# A nanobody against H/ACA ribonucleoprotein complex subunit 2

The starting design was a 124-residue nanobody (VHH), modelled with all three CDR loops against its target, eukaryotic H/ACA ribonucleoprotein complex subunit 2. Structures and outcomes were computed, not measured, with binding changes reflecting how a model rated each variant's interface.

Target sequence: MSTDLPPGVSPKAYPLASSELNAAILELVKDASQNKQLRKGANEVTKTLNRSVAEIVLIAGDTDPIEIVMHLPLLCEDKNVQYIFVPSRAALGRACGVSRPVVACSIVKKDNSRLKKNIENLKIKIEQALV

Starting design: QVQLQESGGGLVQPGGSLRLSCAASGFIISDHLMSWVRQAPEKGLEWVSTILSYTNPKYYKDSVKGRFTVSRDNAKNTLYLQMNSLKPEDAAQYYCARLNDDGGSINDDLIALRGQGTQVTVSS

Co-folded model of the target and the binder:
Amino acid sequence: MSTDLPPGVSPKAYPLASSELNAAILELVKDASQNKQLRKGANEVTKTLNRSVAEIVLIAGDTDPIEIVMHLPLLCEDKNVQYIFVPSRAALGRACGVSRPVVACSIVKKDNSRLKKNIENLKIKIEQALV
Amino acid sequence: QVQLQESGGGLVQPGGSLRLSCAASGFIISDHLMSWVRQAPEKGLEWVSTILSYTNPKYYKDSVKGRFTVSRDNAKNTLYLQMNSLKPEDAAQYYCARLNDDGGSINDDLIALRGQGTQVTVSS
């Protein structure tokens, strides 16, 4: 395993999604946006965590400065919410359905969501990536 | 009308202290992610410190940790930066900034609002 990070990604961005996991994450983010289960922005993500409605939090590891999102791992751990870093805020923004970069987003709870299985499968994959 | 007004800058010797203030009008600062950023001559904007909207955690650039303290007075709708042990490399125009709710780098149009700034000069 190389210690080389993708260009622009902070060494503080841990855990960082692999290429395959990143693709799965971005696909689910796009689906969550279409299904109105997505909140984007560091402040909005913080609100979803404080309101206990966050299912999964995605954080862009190339955020500059990375410190503006580093409260999110701490808050996710405190709230027992799964999180992972993705390498590109530009790609995350596109998955969120906007033409600008997005540094963080939150997939939120929704009763009887058609995405429920996909969300649970992604949580499992995130947990397995940490083992 | 929505605006931010920085004040408290000035000339100080190395090792000295300054307290910057940022008065907000037209919105409630505790509802937003608020940051201090600075710009030295011929340099881009540099992030200094962030204070969160709800739970009040505070974050700092490594080079200012232990020397600078960000705080907020919600009754006065005012953000503060206490700067101690100032060094010549801290000299810059200092701005307070409200970041976009979507978040992002301060270098990628993620600053929703900032003031005109206040100058900090450090010289012996």

Numbering runs sequentially along each chain and follows no antibody scheme.

In the binder's CDR1 and CDR2, the D31 backbone and S53 hydrogen-bonded to target N43, while L52 lay against target H71, Y54 against N50, and Y59 against M70 and H71. Framework W47 covered target P65 and E67. In CDR3, D101 hydrogen-bonded to target A42 and N43, D102 met target K40 and formed a salt bridge with R100, and I106 paired backbones with target D64.

Each trial mutated the best design so far, called the reference, and was compared with it.

## Trial 1: L33->M and Y59->K

Binder L33 in CDR1, which grazed target N43, became methionine. Y59 in CDR2, which rested on target M70 and H71, became lysine. The predicted verdict on the pair was neutral, and the starting design remained the reference.

M33 reached target A42, K59 lay along target E67 and H71, and binder P57 also met H71. These contacts may have offset the loss of the aromatic ring, but neither mutation was tested alone.

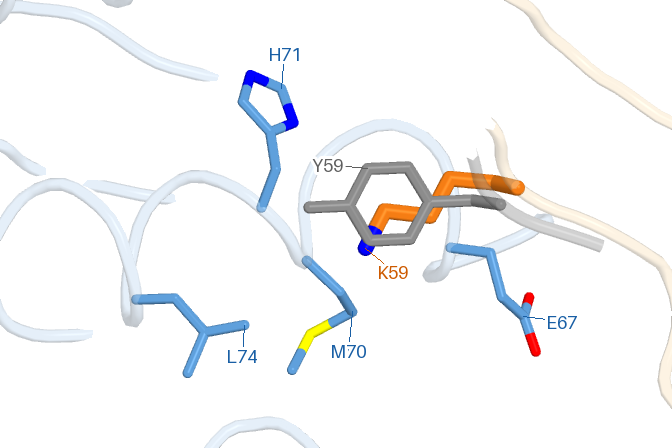
Binder Y59->K beside target E67, M70, H71 and L74, with the old side chain gray, the new one orange and target residues blue. Here and below, any dashes link polar atoms that lie close in one sampled model; some don't hold up in repeat predictions, and the text doesn't count them.

## Trial 2: L33->R

The same CDR1 leucine, at the fringe of target N43, became arginine. This mutation was predicted to strengthen binding, and the variant became the reference.

R33 hydrogen-bonded to the backbone of target I68, and binder D109 gained a salt bridge with target R89. Arginine's length and hydrogen-bond donors probably let it engage a backbone group that leucine could not.

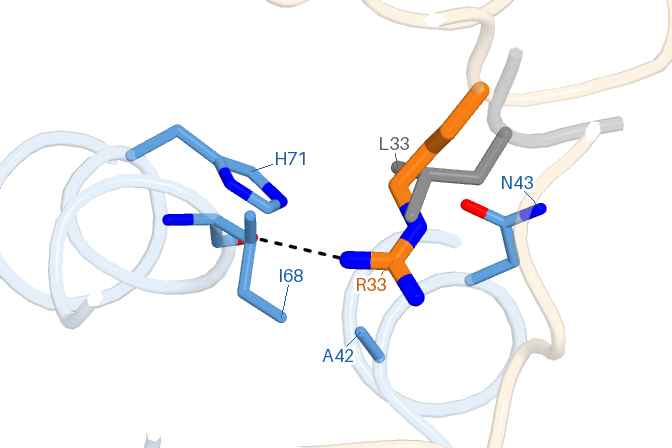
Binder L33->R with target A42, N43, I68 and H71.

## Trial 3: S105->T

Binder S105 in CDR3 made only glancing contact with target D64 and R89. Changing it to threonine was expected to make binding weaker, and the mutation was dropped.

T105 did form a hydrogen bond to target R89, so the contacts did not explain the loss. A branched side chain may have suited the loop's shape less well.

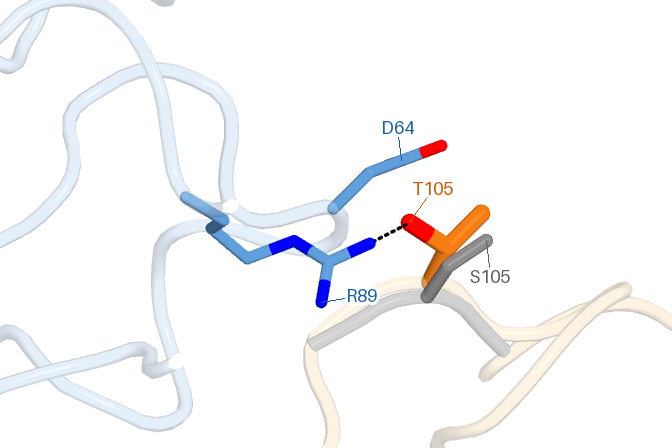
Binder S105->T with target D64 and R89.

## Trial 4: G103->A

Alanine replaced binder G103, a CDR3 residue that brushed target I68 and V103. The computed verdict was detrimental, and glycine stayed.

The variant could not be placed reliably on the target, so its contacts were unknown. The loop may need a backbone conformation that glycine adopts more easily than other residues.

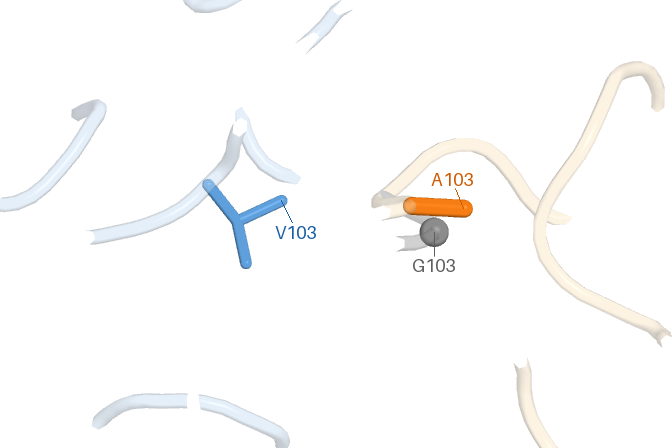
Binder G103->A next to target V103.

## Trial 5: R33->Q and G103->A

Binder R33, which bonded to the backbone of target I68, became glutamine, while G103, lightly touching target I68 and V103, again became alanine. The variant was predicted to be affinity-lowering and was set aside.

No dependable pose emerged. Because G103->A had already caused a loss alone, the effect of glutamine could not be separated out.

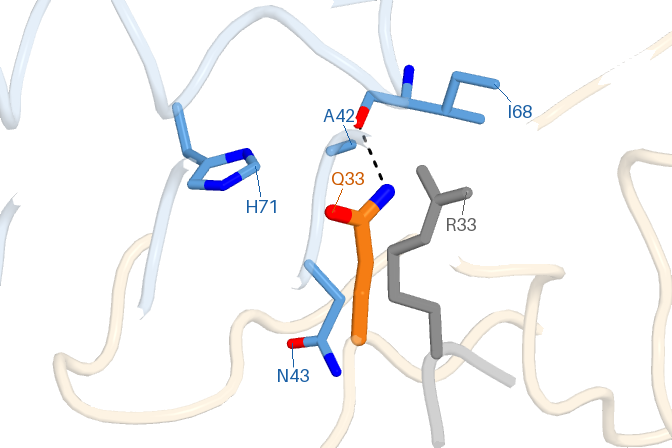
Binder R33->Q with target A42, N43, I68 and H71.

## Trial 6: L52->I and D102->N

Binder L52 in CDR2, which leaned on target H71, became isoleucine. D102 in CDR3, which bonded to the target G41 backbone and formed a salt bridge with target R100, became asparagine. The variant was modelled to bind far better, and both mutations entered the reference.

I52 stayed against H71. N102 kept the G41 bond, lost the salt bridge and settled against target V102. Elsewhere, binder R33, P57 and Y59 gained packing with target A42, H71 and E67, respectively. A neutral residue may have been easier to bury beside the target's valine, or isoleucine may have seated CDR2 better, but the gain belonged to the pair.

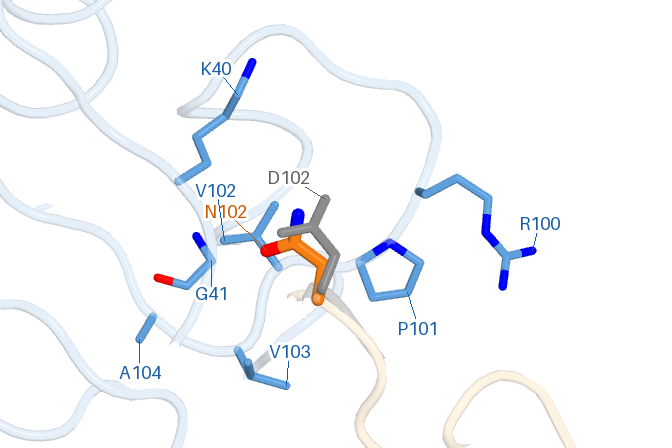
Binder D102->N with target K40, G41 and R100 through A104.

## Trial 7: N100->G

Binder N100 in CDR3, which had no persistent contact with the target, became glycine. The predicted verdict was a loss, and asparagine was retained.

Glycine made no lasting contact either, so the interface offered no explanation. Added flexibility may have left the neighbouring contact residues less well positioned.

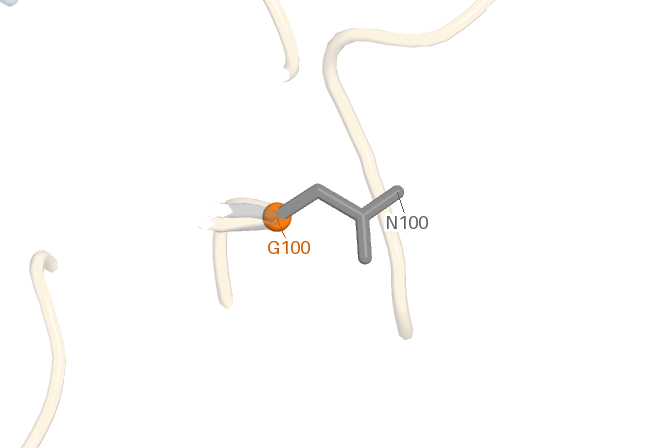
Binder N100->G, with no target residue near enough to draw.

## Trial 8: N102->V

Valine replaced binder N102, which bonded to the target G41 backbone and touched target V102. The mutation was computed to strengthen binding and was carried into the reference.

Binder V102 gave up the G41 bond but nestled among target K40, R100 and V102, and its backbone paired with that of target V103. Binder Y54 lost a contact with target K47. The site around position 102 probably favored a nonpolar group despite its charged residues, since lysine and arginine both offer hydrocarbon stems to pack against.

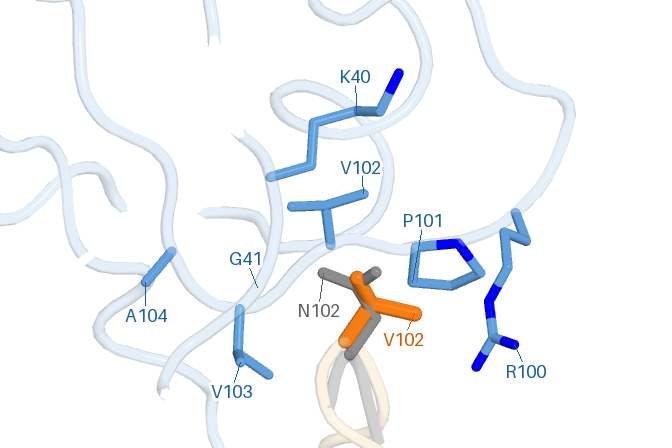
Binder N102->V with target K40, G41 and R100 through A104.

## Trial 9: D101->N and G104->E

Binder D101 lay against target G41, A42 and N43 and hydrogen-bonded to the backbone of A42, N43 and E44. Binder G104 paired backbones with target D64. Changing them to asparagine and glutamate, respectively, was expected to make binding far weaker, and neither mutation was kept.

The variant had no trustworthy pose. Asparagine may have accepted the backbone hydrogen bonds less well, or glutamate may have distorted the loop and repelled D64. The trial could not distinguish these.

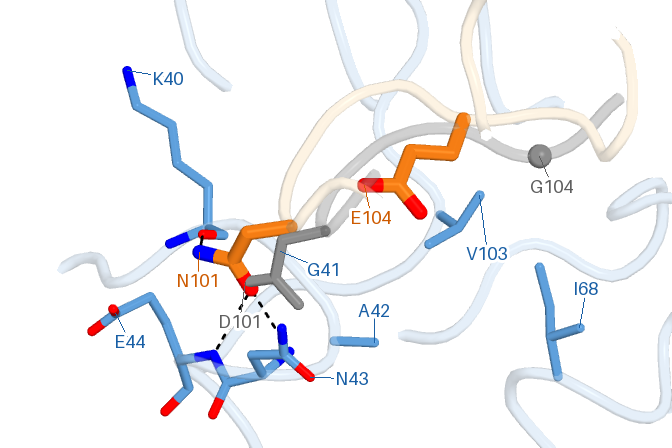
Binder D101->N and G104->E with target K40 through E44, I68 and V103.

## Trial 10: D109->G

Binder D109 in CDR3, by now in a salt bridge with target R100, became glycine. The computed verdict was strongly detrimental, and the reference stood.

G109 hardly reached R100. Losing the charge pair was the likely cause, though a looser loop could have contributed.

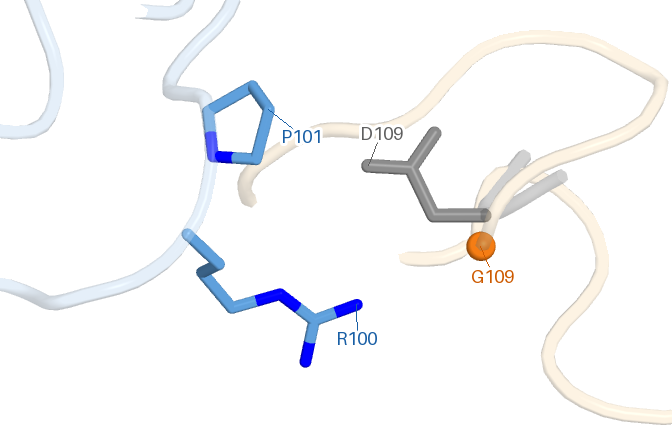
Binder D109->G with target R100 and P101.

## Trial 11: Y59->M

Methionine replaced binder Y59, which spread across target E67, M70 and H71 and hydrogen-bonded to the H71 backbone. The variant was predicted to be sharply affinity-lowering, so tyrosine stayed.

M59 touched only target M70. This helical surface appeared to suit tyrosine's broad ring and hydroxyl, both of which methionine lacks.

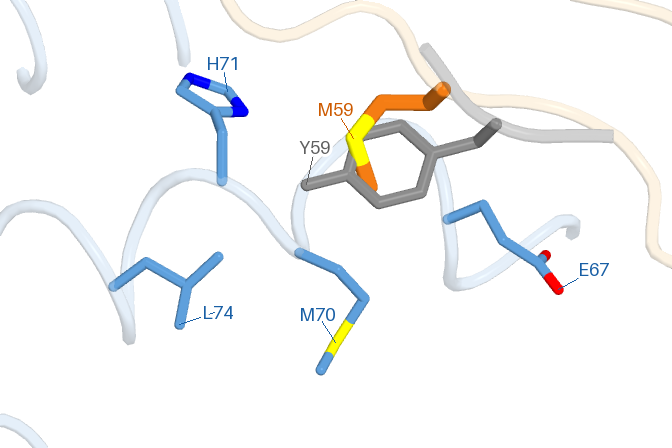
Binder Y59->M with target E67, M70, H71 and L74.

## Trial 12: G103->H

Binder G103, which skimmed target I68, R100 and V103, became histidine. The variant was modelled to bind far worse and was discarded.

H103 lay against target R100 and bonded to the P101 backbone, and the binder's G104 backbone gained a bond to target R89. However, binder V102 lost its packing with R100. Together with the alanine result, this suggested that a side chain here disturbs the loop's fit, even when it adds contacts.

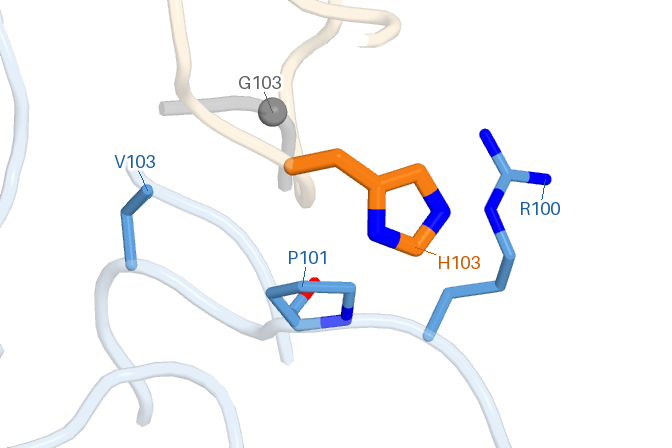
Binder G103->H with target R100, P101 and V103.

## Trial 13: I52->S

Binder I52 sat against target H71. Replacing it with serine was expected to make binding weaker, and isoleucine was kept.

S52 still touched H71, but a small polar side chain probably covered the ring less effectively than a larger nonpolar one.

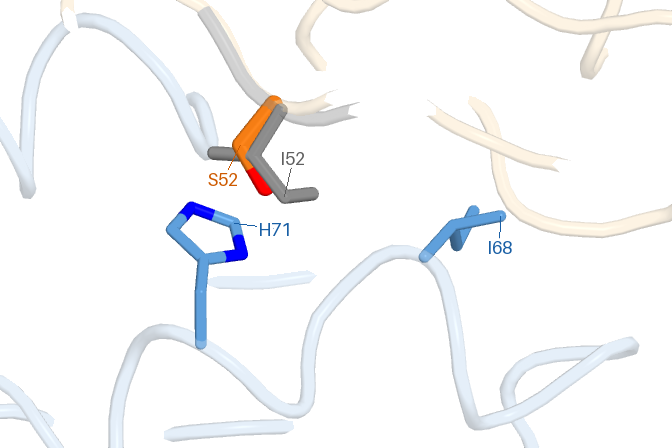
Binder I52->S with target I68 and H71.

## Trial 14: D101->S

Serine replaced binder D101, which bonded to the target backbone from A42 to E44 while sitting near the negative charge of E44. The predicted verdict was heavily detrimental, and aspartate remained.

S101 kept the bonds to the A42 and N43 backbone and hydrogen-bonded to E44, though no longer to its backbone. Binder D31 lost its bond to target N43, and binder R33 traded packing on A42 for a bond to N43. Aspartate probably capped the exposed backbone amides at the start of this target helix, a benefit that outweighed repulsion from E44.

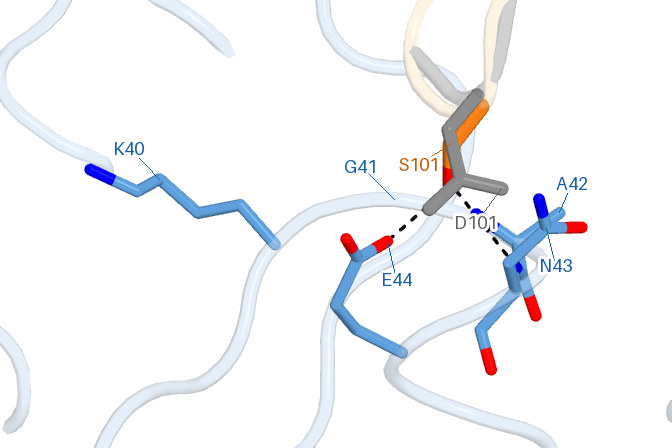
Binder D101->S with target K40 through E44.

## Trial 15: I106->K

Binder I106 in CDR3, whose backbone paired with that of target D64, became lysine. The computed verdict was a large loss, and the reference was unchanged.

The variant's placement was uncertain. Lysine could in principle make the same backbone bond, so that contact did not explain the result. Isoleucine may have helped hold the loop in shape.

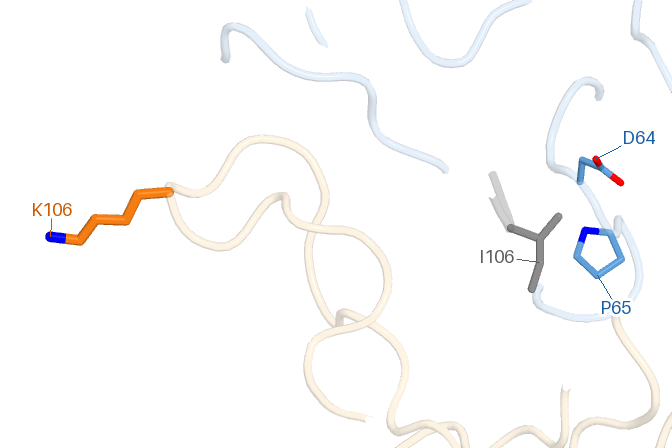
Binder I106->K laid onto the reference pose, with target D64 and P65.

## Trial 16: Y54->V and V102->S

Binder Y54 in CDR2, which no longer had a stable target contact, became valine. Binder V102, which sat among target K40, R100 and V102 and paired backbones with V103, became serine. Together the mutations were predicted to weaken binding greatly, and both were dropped.

V54 met target T46, but S102 made only faint contacts, and binder D109 lost its salt bridge with target R100. Lost nonpolar packing at binder position 102 was a plausible cause, although neither mutation was isolated.

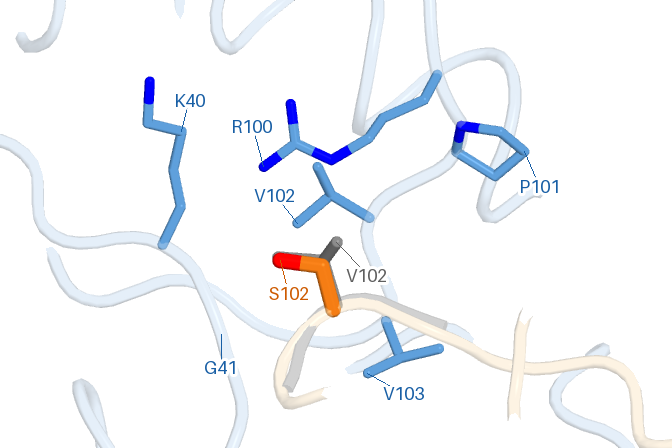
Binder V102->S with target K40, G41 and R100 through V103.

## Trial 17: V102->I and G104->E

Binder V102, lodged against target K40, R100 and V102, became isoleucine, while G104, the backbone partner of target D64, became glutamate. The variant was computed to be severely affinity-lowering and was not kept.

No reliable pose was obtained. Both variants containing G104->E fared this way, which cast suspicion on glutamate, but crowding by the larger isoleucine could not be excluded.

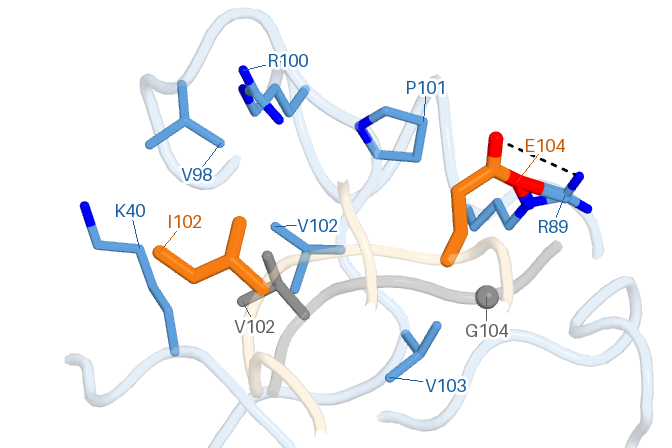
Binder V102->I and G104->E with target K40, R89, V98 and R100 through V103.

## Trial 18: D101->H

Histidine replaced binder D101, the residue bonded to the backbone of target A42, N43 and E44. The variant was predicted to bind far worse, and the reference was retained.

Its position on the target could not be established with confidence. As with serine, losing the compact carboxylate was the likely problem, perhaps compounded by the ring's bulk.

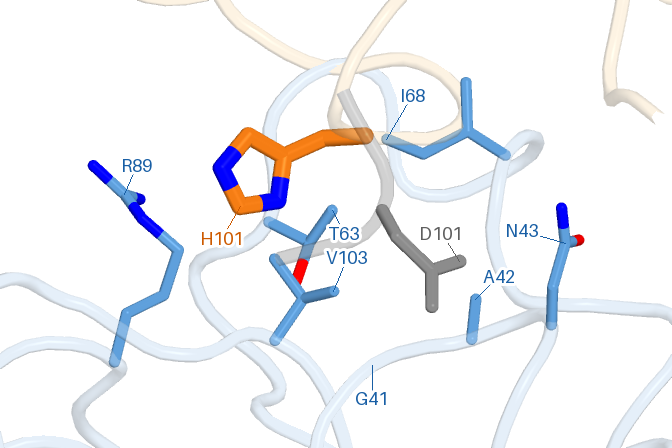
Binder D101->H laid onto the reference pose, with target G41, A42, N43, T63, I68, R89 and V103.

## The final design

The best design came from trial 8 and differed from the start by L33->R, L52->I and D102->V, the last reached by way of asparagine. It was predicted to bind far better than the starting design, with a confidently modelled interface.

Final sequence: QVQLQESGGGLVQPGGSLRLSCAASGFIISDHRMSWVRQAPEKGLEWVSTIISYTNPKYYKDSVKGRFTVSRDNAKNTLYLQMNSLKPEDAAQYYCARLNDVGGSINDDLIALRGQGTQVTVSS

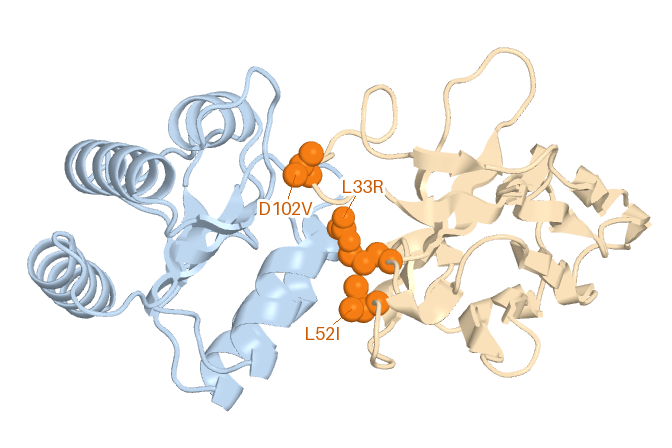
The whole final complex, with the target pale blue, the binder pale orange and the side chains that differ from the start as orange spheres.

## What this target wants from a binder

The predictions favor a CDR3 that meets the target's backbone closely. On the binder, that means aspartate at 101 against target A42 to E44, valine at 102 among target K40, R100 and V102, and aspartate at 109 to pair with target R100. They also favor keeping binder G103, along with G104 and I106, whose backbones bond to target D64.

Outside CDR3, they favor arginine at binder position 33 to reach the target I68 backbone, a sizeable aliphatic residue at 52 against target H71, and tyrosine at 59 across target E67, M70 and H71. Binder D31, W47, S53, L99 and L110 also contacted the target in the final model but were never varied.

The predictions argue against adding a side chain at binder position 103, replacing either interface aspartate in CDR3, or shrinking 52 to serine. Glutamate at 104 and serine at 102 are suspect, though each was tested only in combination. Even binder N100 and S105, with little or no target contact, were better left alone, and an extra hydrogen bond did not by itself mean tighter predicted binding.